The binder, a nanobody, covers a surface of a Flavobacteriaceae NIPSNAP protein built mostly from helices, with strand and loop residues alongside. Aromatic side chains lie there among arginines, lysines and acidic residues.

Target sequence: MITCHLKYIIDPYQLAAFEDYSKRWIKIVNRLGGQHHGYFMPSEGANNIAYALFSFPSFADYENYRKKMFSKDDKECVEAFKIAEDTRCIISYERNFLRPVFE

Starting nanobody: EVQLVESGGGVVQPGGSLRLSCAASGFTDNDRAMYWYRQAAGIERELIASITYEGSATYVKSVKGRFTISRDNSENTMYLQMNSLRAEDTGLYYCAKGDWIDDPDSDSEVPFKLYWGQGTLVTVSS

Predicted complex (target, then binder):
Amino acid sequence: MITCHLKYIIDPYQLAAFEDYSKRWIKIVNRLGGQHHGYFMPSEGANNIAYALFSFPSFADYENYRKKMFSKDDKECVEAFKIAEDTRCIISYERNFLRPVFE
Amino acid sequence: EVQLVESGGGVVQPGGSLRLSCAASGFTDNDRAMYWYRQAAGIERELIASITYEGSATYVKSVKGRFTISRDNSENTMYLQMNSLRAEDTGLYYCAKGDWIDDPDSDSEVPFKLYWGQGTLVTVSS
């Protein structure tokens, strides 16, 4: 099992757009064979940083997910990406893969 | 072969008006959003206005009510009508537009890349 951690720098004036993007991506990851653990929006402190965590059984499953998310035929992905493009709510991101540890 | 060419910059007095144009060519997708950014000396580029293919416009607070973004999809051209210009509007104005990238093996989290023009200079001085 692998866990993807995303740190987003977002436009603080576009938080509503990013939240819409986030809700869509939770559903998309779960549909495409992952397990989404949630998006974490600014609350106290910095107003422009958000995080996301989701897992896949393997890197092979993650690679299949990547192929589908980049497909113009996947309408849900295209609609979600249009939000990010039109509003420029995502300024930058950092992606890391982690090994999960549970008790 | 992607190109964005800005024009219409110049010198204008405070309270004056300018109209900027941006002609786009060589893009894979014609139906993507377009953007105006500006850069004052010593400052990073800032997004000031955006317009979707469908014509929905968004502005930052500092220009809202004074600037109007528009586009002519038949000519792949975007415009920025700048009214009531102020000294703080002085800067290099850039056109930007996205195009699709089919590269799932990249580090990108999004299947599009933003392309930039060379910029057109606007100077507001008395």

Residues are numbered sequentially along each chain, not by an antibody scheme. The binder's long CDR3 loop reaches the target's aromatic F70, F81 and Y93 and its basic R66 and R95. CDR1, CDR2 and a framework residue meet the target at K72 and along the stretch from K82 to R88. All structures and effects described here come from computation, and none from experiment. Each mutant is made from, and compared with, the template, meaning the best design so far.

## Mutant 1: W100→V/L114→W

In CDR3, W100 rests against the target's F70 and K72, and L114 against its R88. Replacing both is predicted to impair binding severely. The mutant cannot be placed reliably on the target. Losing the broad indole or crowding R88 could be responsible, but the pair does not separate them.

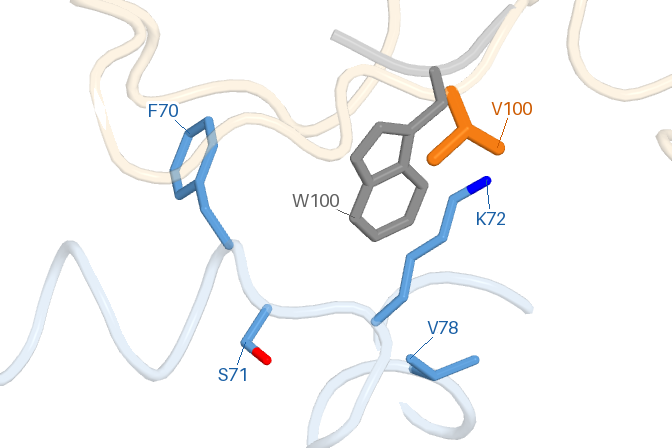
W100→V laid onto the template's pose, with the old side chain gray, the new one orange and target residues F70, S71, K72 and V78 blue. Each close-up shows one of several predicted models, with close polar atoms joined by dashes; a bond that most other predictions lack is treated as absent in the text.

## Mutant 2: T52→Y

T52 of CDR2 lies against the target's D86. Tyrosine here is predicted to diminish binding. No dependable model of the complex emerges, though the ring may be too large for the space threonine occupies.

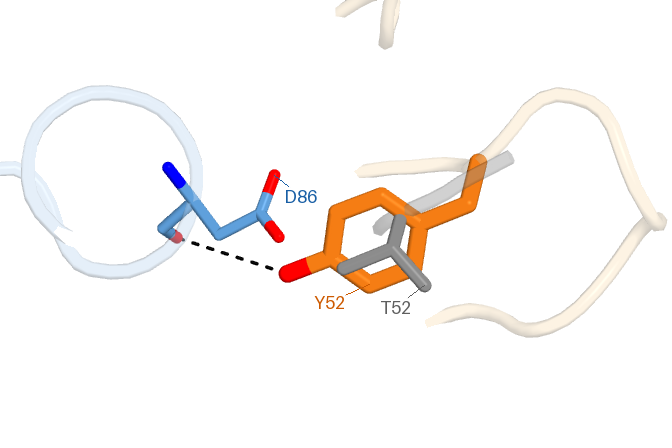
T52→Y beside target residue D86.

## Mutant 3: D29→Y

D29 in CDR1 forms a salt bridge with the target's K72. The substitution is predicted to impair binding. The mutant's position is uncertain, but a neutral tyrosine cannot supply that charge pairing, which may account for the loss.

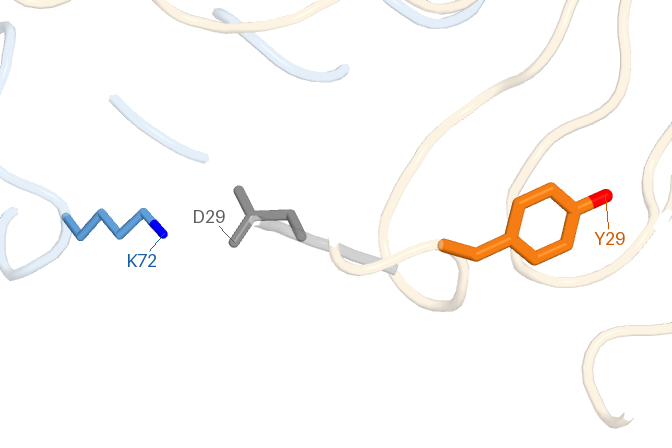
D29→Y laid onto the template's pose, with target residue K72.

## Mutant 4: D103→E

D103 in CDR3 only grazes the target's F70. Lengthening it by one carbon is predicted to leave binding essentially unchanged, and the template stays as it is. E103 finds no lasting partner, while a backbone hydrogen bond to the target's R66 passes from binder P104 to D105. The loop seems to absorb the change by trading contacts.

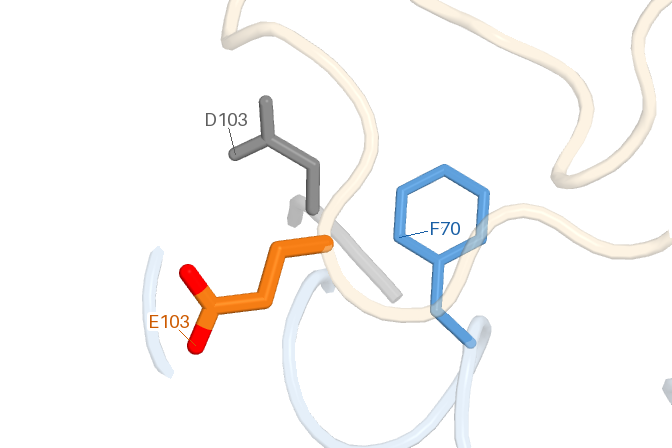
D103→E near target residue F70.

## Mutant 5: F112→N

The ring of F112, in CDR3, leans on the target's E85. Asparagine in its place is predicted to diminish binding. There is no trustworthy bound structure to inspect, but a small polar amide probably replaces a broad nonpolar surface poorly.

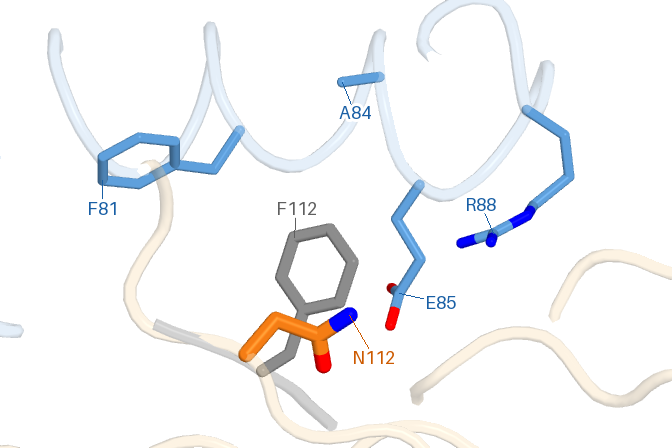
F112→N with target residues F81, A84, E85 and R88.

## Mutant 6: T58→I/G98→S

T58 in CDR2 has no stable contact, and G98 in CDR3 just brushes the target's E85. Together the substitutions are predicted to improve binding, and this mutant becomes the template. I58 packs against the target's T87, while S98 both touches E85 and hydrogen-bonds to it. Added nonpolar contact and a hydroxyl offered to an acidic residue are both plausible gains, but neither is tested alone.

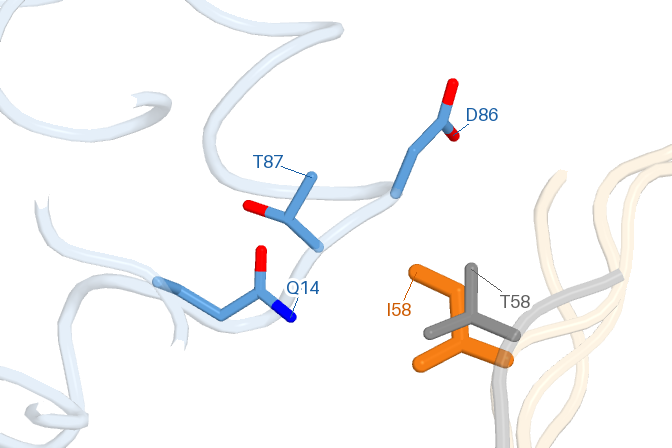
T58→I with target residues Q14, D86 and T87.

## Mutant 7: P111→L

P111 in CDR3 sits against the target's F70 and F81. Leucine is predicted to diminish binding sharply, and the model settles on no clear arrangement. Proline offers a compact ring to aromatic faces and also restrains the backbone, so leucine may disturb both fit and loop shape.

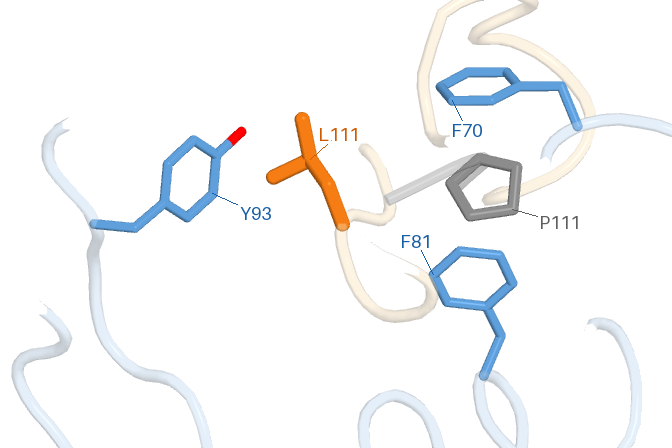
P111→L laid onto the template's pose, with target residues F70, F81 and Y93.

## Mutant 8: F112→M

In this template, F112 touches the target's F81, A84 and E85. Exchanging it for methionine is predicted to impair binding. M112 still reaches F81 and E85 but not A84, and contacts shift elsewhere. Being hydrophobic is apparently not enough, perhaps because a flexible chain fills the site less well than a flat ring.

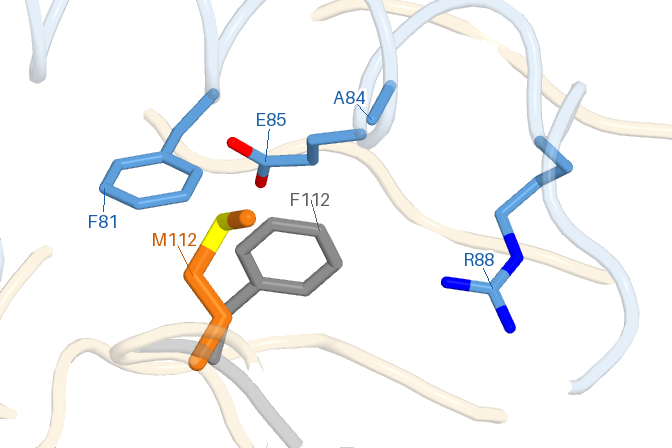
F112→M with target residues F81, A84, E85 and R88.

## Mutant 9: D29→L

Leucine is close in shape to D29 but lacks the charge that pairs with the target's K72. It is predicted to diminish binding. L29 makes no persistent contact, and new packing elsewhere, such as binder Y53 against target K82, does not compensate. As with tyrosine, the missing salt bridge is a likely cause.

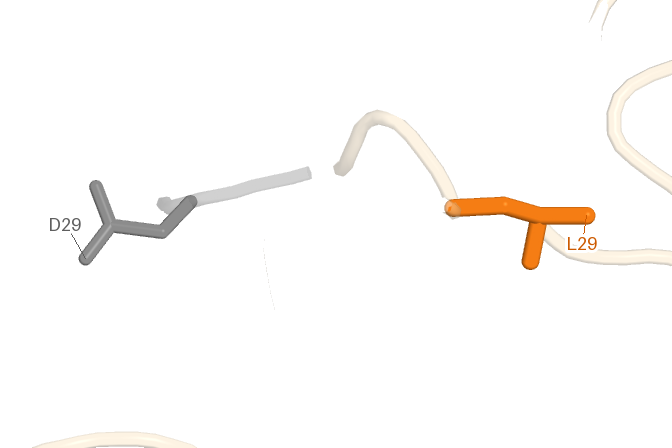
D29→L with the template laid onto the mutant's pose and no target residue near enough to draw.

## Mutant 10: F112→K

Lysine replaces the ring that covers the target's F81, A84 and E85. This is predicted to impair binding greatly, and it yields no reliable complex. Although lysine could in principle pair with E85, a charge beside nonpolar F81 and A84 probably costs more than it returns.

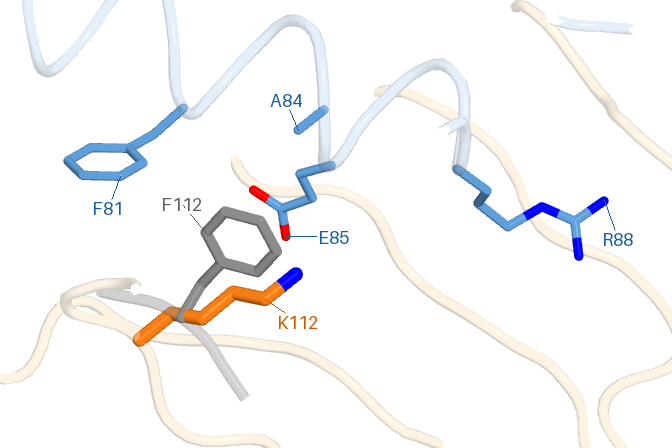
F112→K with target residues F81, A84, E85 and R88.

## Mutant 11: D99→Q

D99 in CDR3 has no consistent contact with the target. Glutamine is predicted to boost binding strongly and is carried into the template. Q99 has no steady partner either, but its neighbour W100 gains a hydrogen bond to the backbone of the target's F70. The contacts hardly explain so large an effect. Removing a charge from this very acidic loop may help it adopt its bound shape.

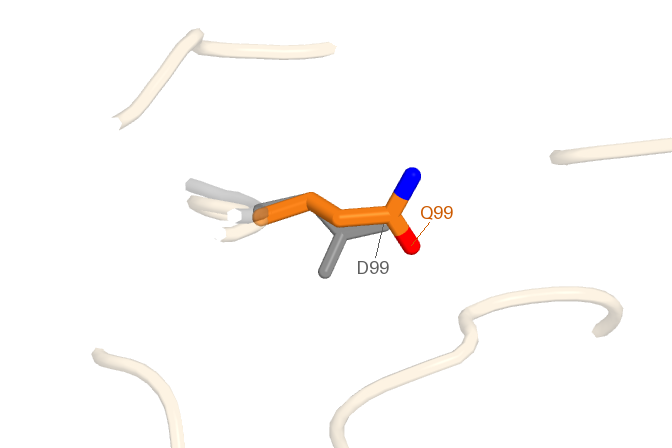
D99→Q, with no target residue near enough to draw.

## Mutant 12: S106→P

The backbone of S106, in CDR3, hydrogen-bonds to the target's R66. Proline is predicted to improve binding, so it joins the template. The P106 backbone now bonds to both R66 and R95, possibly because proline holds the loop in a suitable shape. Binder W100 also shifts, giving up target K72 and the F70 backbone to pack against F81 and E85 and hydrogen-bond to E85. The salt bridge from binder D29 to K72 is lost, so it appears dispensable in this arrangement.

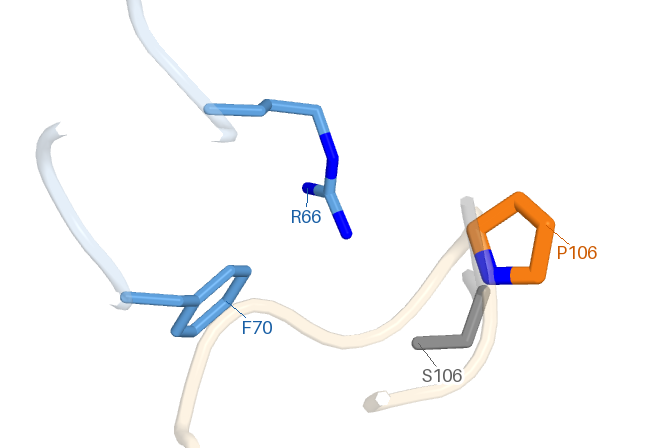
S106→P with target residues R66 and F70.

## Mutant 13: T52→H

Histidine takes the place of the threonine that touches the target's D86. The mutant's substitution is predicted to diminish binding steeply. Yet H52 keeps that packing and adds a hydrogen bond to D86, so the contacts do not explain the result. Taken with tyrosine, it suggests that bulky rings suit this position poorly.

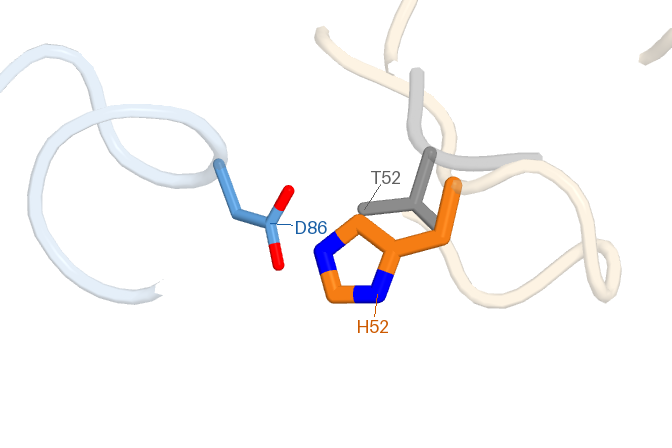
T52→H beside target residue D86.

## Mutant 14: S98→Y

S98 nestles against the target's E85 and hydrogen-bonds to it. Tyrosine is predicted to impair binding severely, leaving the binder's placement unresolved. It retains a hydroxyl, but at the far end of a ring for which there is probably no room.

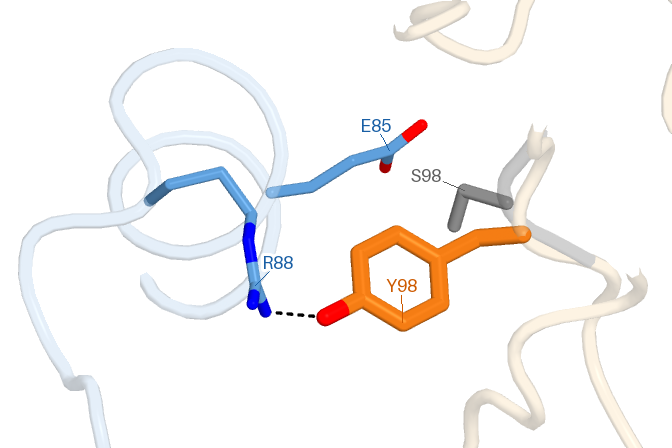
S98→Y with target residues E85 and R88.

## Mutant 15: P111→I/L114→W

P111 contacts the target's F70 and F81, and L114 its R88. The double substitution is predicted to diminish binding greatly, with no credible bound structure. Loss of the proline may contribute, but L114→W appears only in pairs, so its share is unknown.

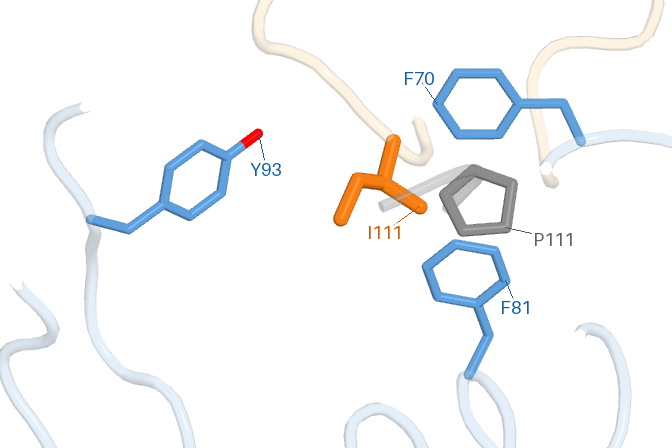
P111→I with target residues F70, F81 and Y93.

## Mutant 16: P111→L

Leucine again replaces the proline against the target's F70 and F81, now in a template carrying Q99 and P106. It is predicted to impair binding, though by a smaller margin than before. L111 touches both rings, but the binder's adjacent F112 loses F81. This suggests that proline helps to position its neighbour.

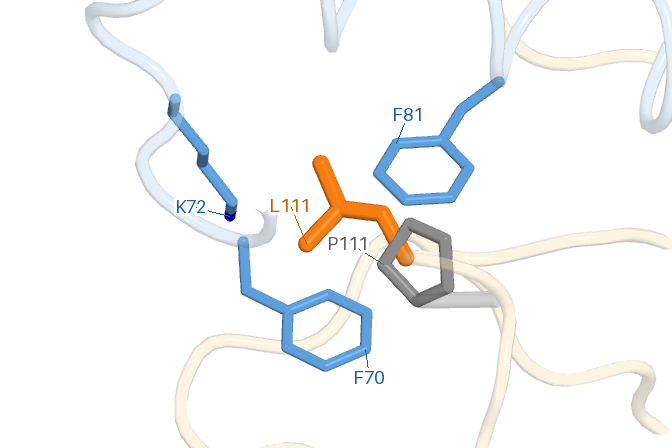
P111→L with target residues F70, K72 and F81.

## Mutant 17: F112→I

F112, spanning the target's F81, A84 and E85, becomes a branched aliphatic residue. Isoleucine is predicted to diminish binding sharply. I112 retains only E85, and binder W100 loses its hold on that same glutamate. The shorter side chain seems unable to reach across the patch.

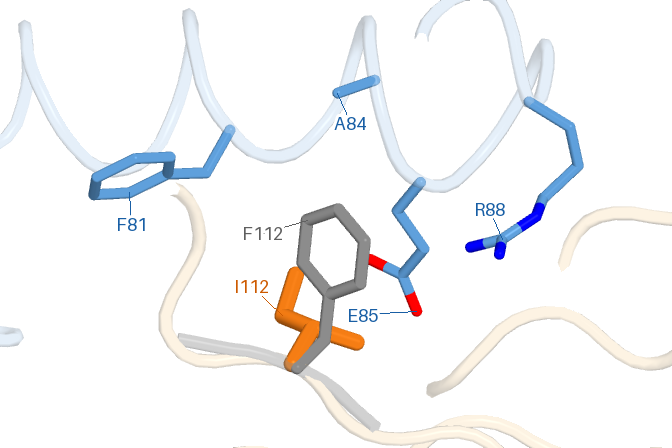
F112→I with target residues F81, A84, E85 and R88.

## Mutant 18: F112→L

Leucine, which branches at the same carbon as phenylalanine, replaces the ring lying on the target's F81, A84 and E85. It is predicted to impair binding heavily. L112 also keeps only E85, and binder W100 again parts from that residue. The missing ring, more than the branch point, is the likely problem.

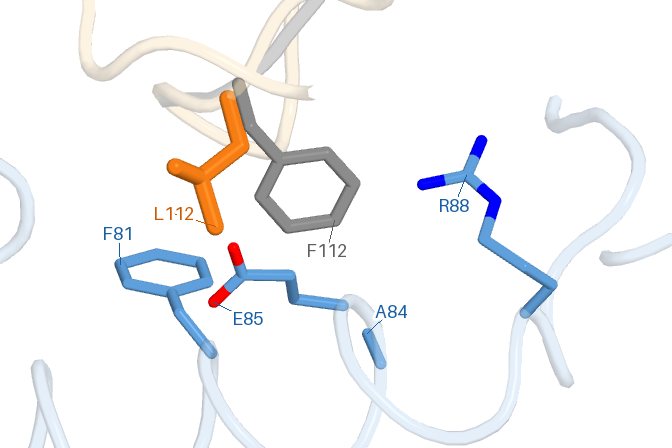
F112→L with target residues F81, A84, E85 and R88.

## Mutant 19: W100→Q

W100 now packs against the target's V78, F81 and E85 and hydrogen-bonds to E85. Glutamine is predicted to diminish binding greatly. Q100 merely skims the target's K72. Its amide can donate a hydrogen bond, but presumably lacks the broad surface that seats the indole against V78 and F81.

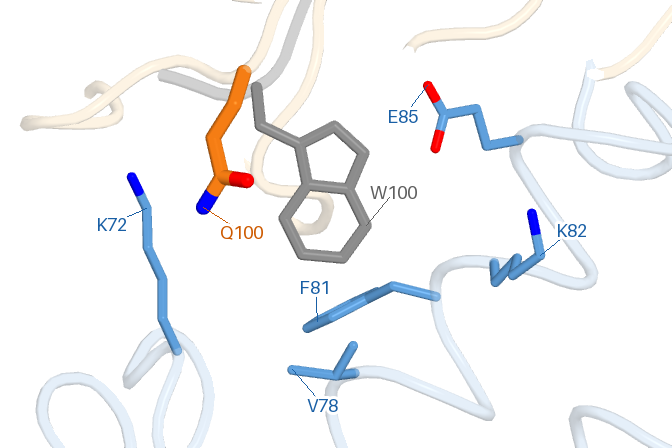
W100→Q with target residues K72, V78, F81, K82 and E85.

## What this target wants

The best design is mutant 12, which carries T58→I/G98→S/D99→Q/S106→P. Together these are predicted to improve binding greatly over the start, and the interface is modelled with confidence.

Final nanobody: EVQLVESGGGVVQPGGSLRLSCAASGFTDNDRAMYWYRQAAGIERELIASITYEGSAIYVKSVKGRFTISRDNSENTMYLQMNSLRAEDTGLYYCAKSQWIDDPDPDSEVPFKLYWGQGTLVTVSS

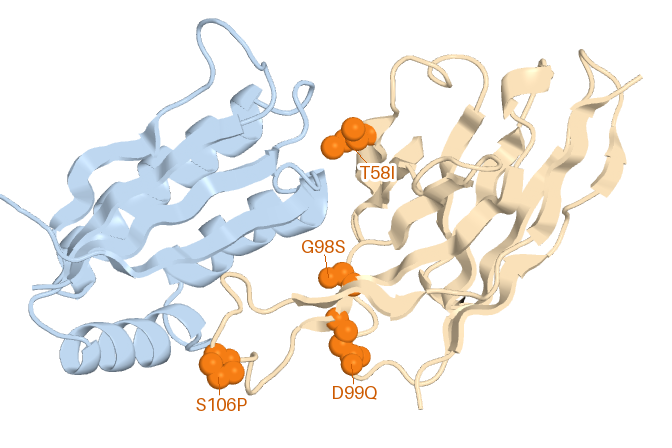
The whole final complex, with the target pale blue, the binder pale orange and the side chains that differ from the start as orange spheres.

The predictions favor a CDR3 that covers the target's F70, V78, F81, A84 and E85 with rings: tryptophan at binder position 100, proline at 111 and phenylalanine at 112. Polar partners surround this core. The target's E85 receives a salt bridge from R32 and hydrogen bonds from Y35, S98 and W100. Its R66 and R95 pair with binder E109 and the loop backbone around P106, while its R88 lies against Y35, L47 and L114. Of these binder residues, R32, Y35, L47 and E109 are never varied, so their importance rests on modelled contacts alone.

The predictions also favor glutamine over aspartate at binder position 99, proline at 106, and isoleucine at 58 together with serine at 98. They argue against bulky rings at 52 or 98, aliphatic or polar replacements for F112, and giving up W100 or P111. Aspartate is preferred at 29, at least while it pairs with the target's K72.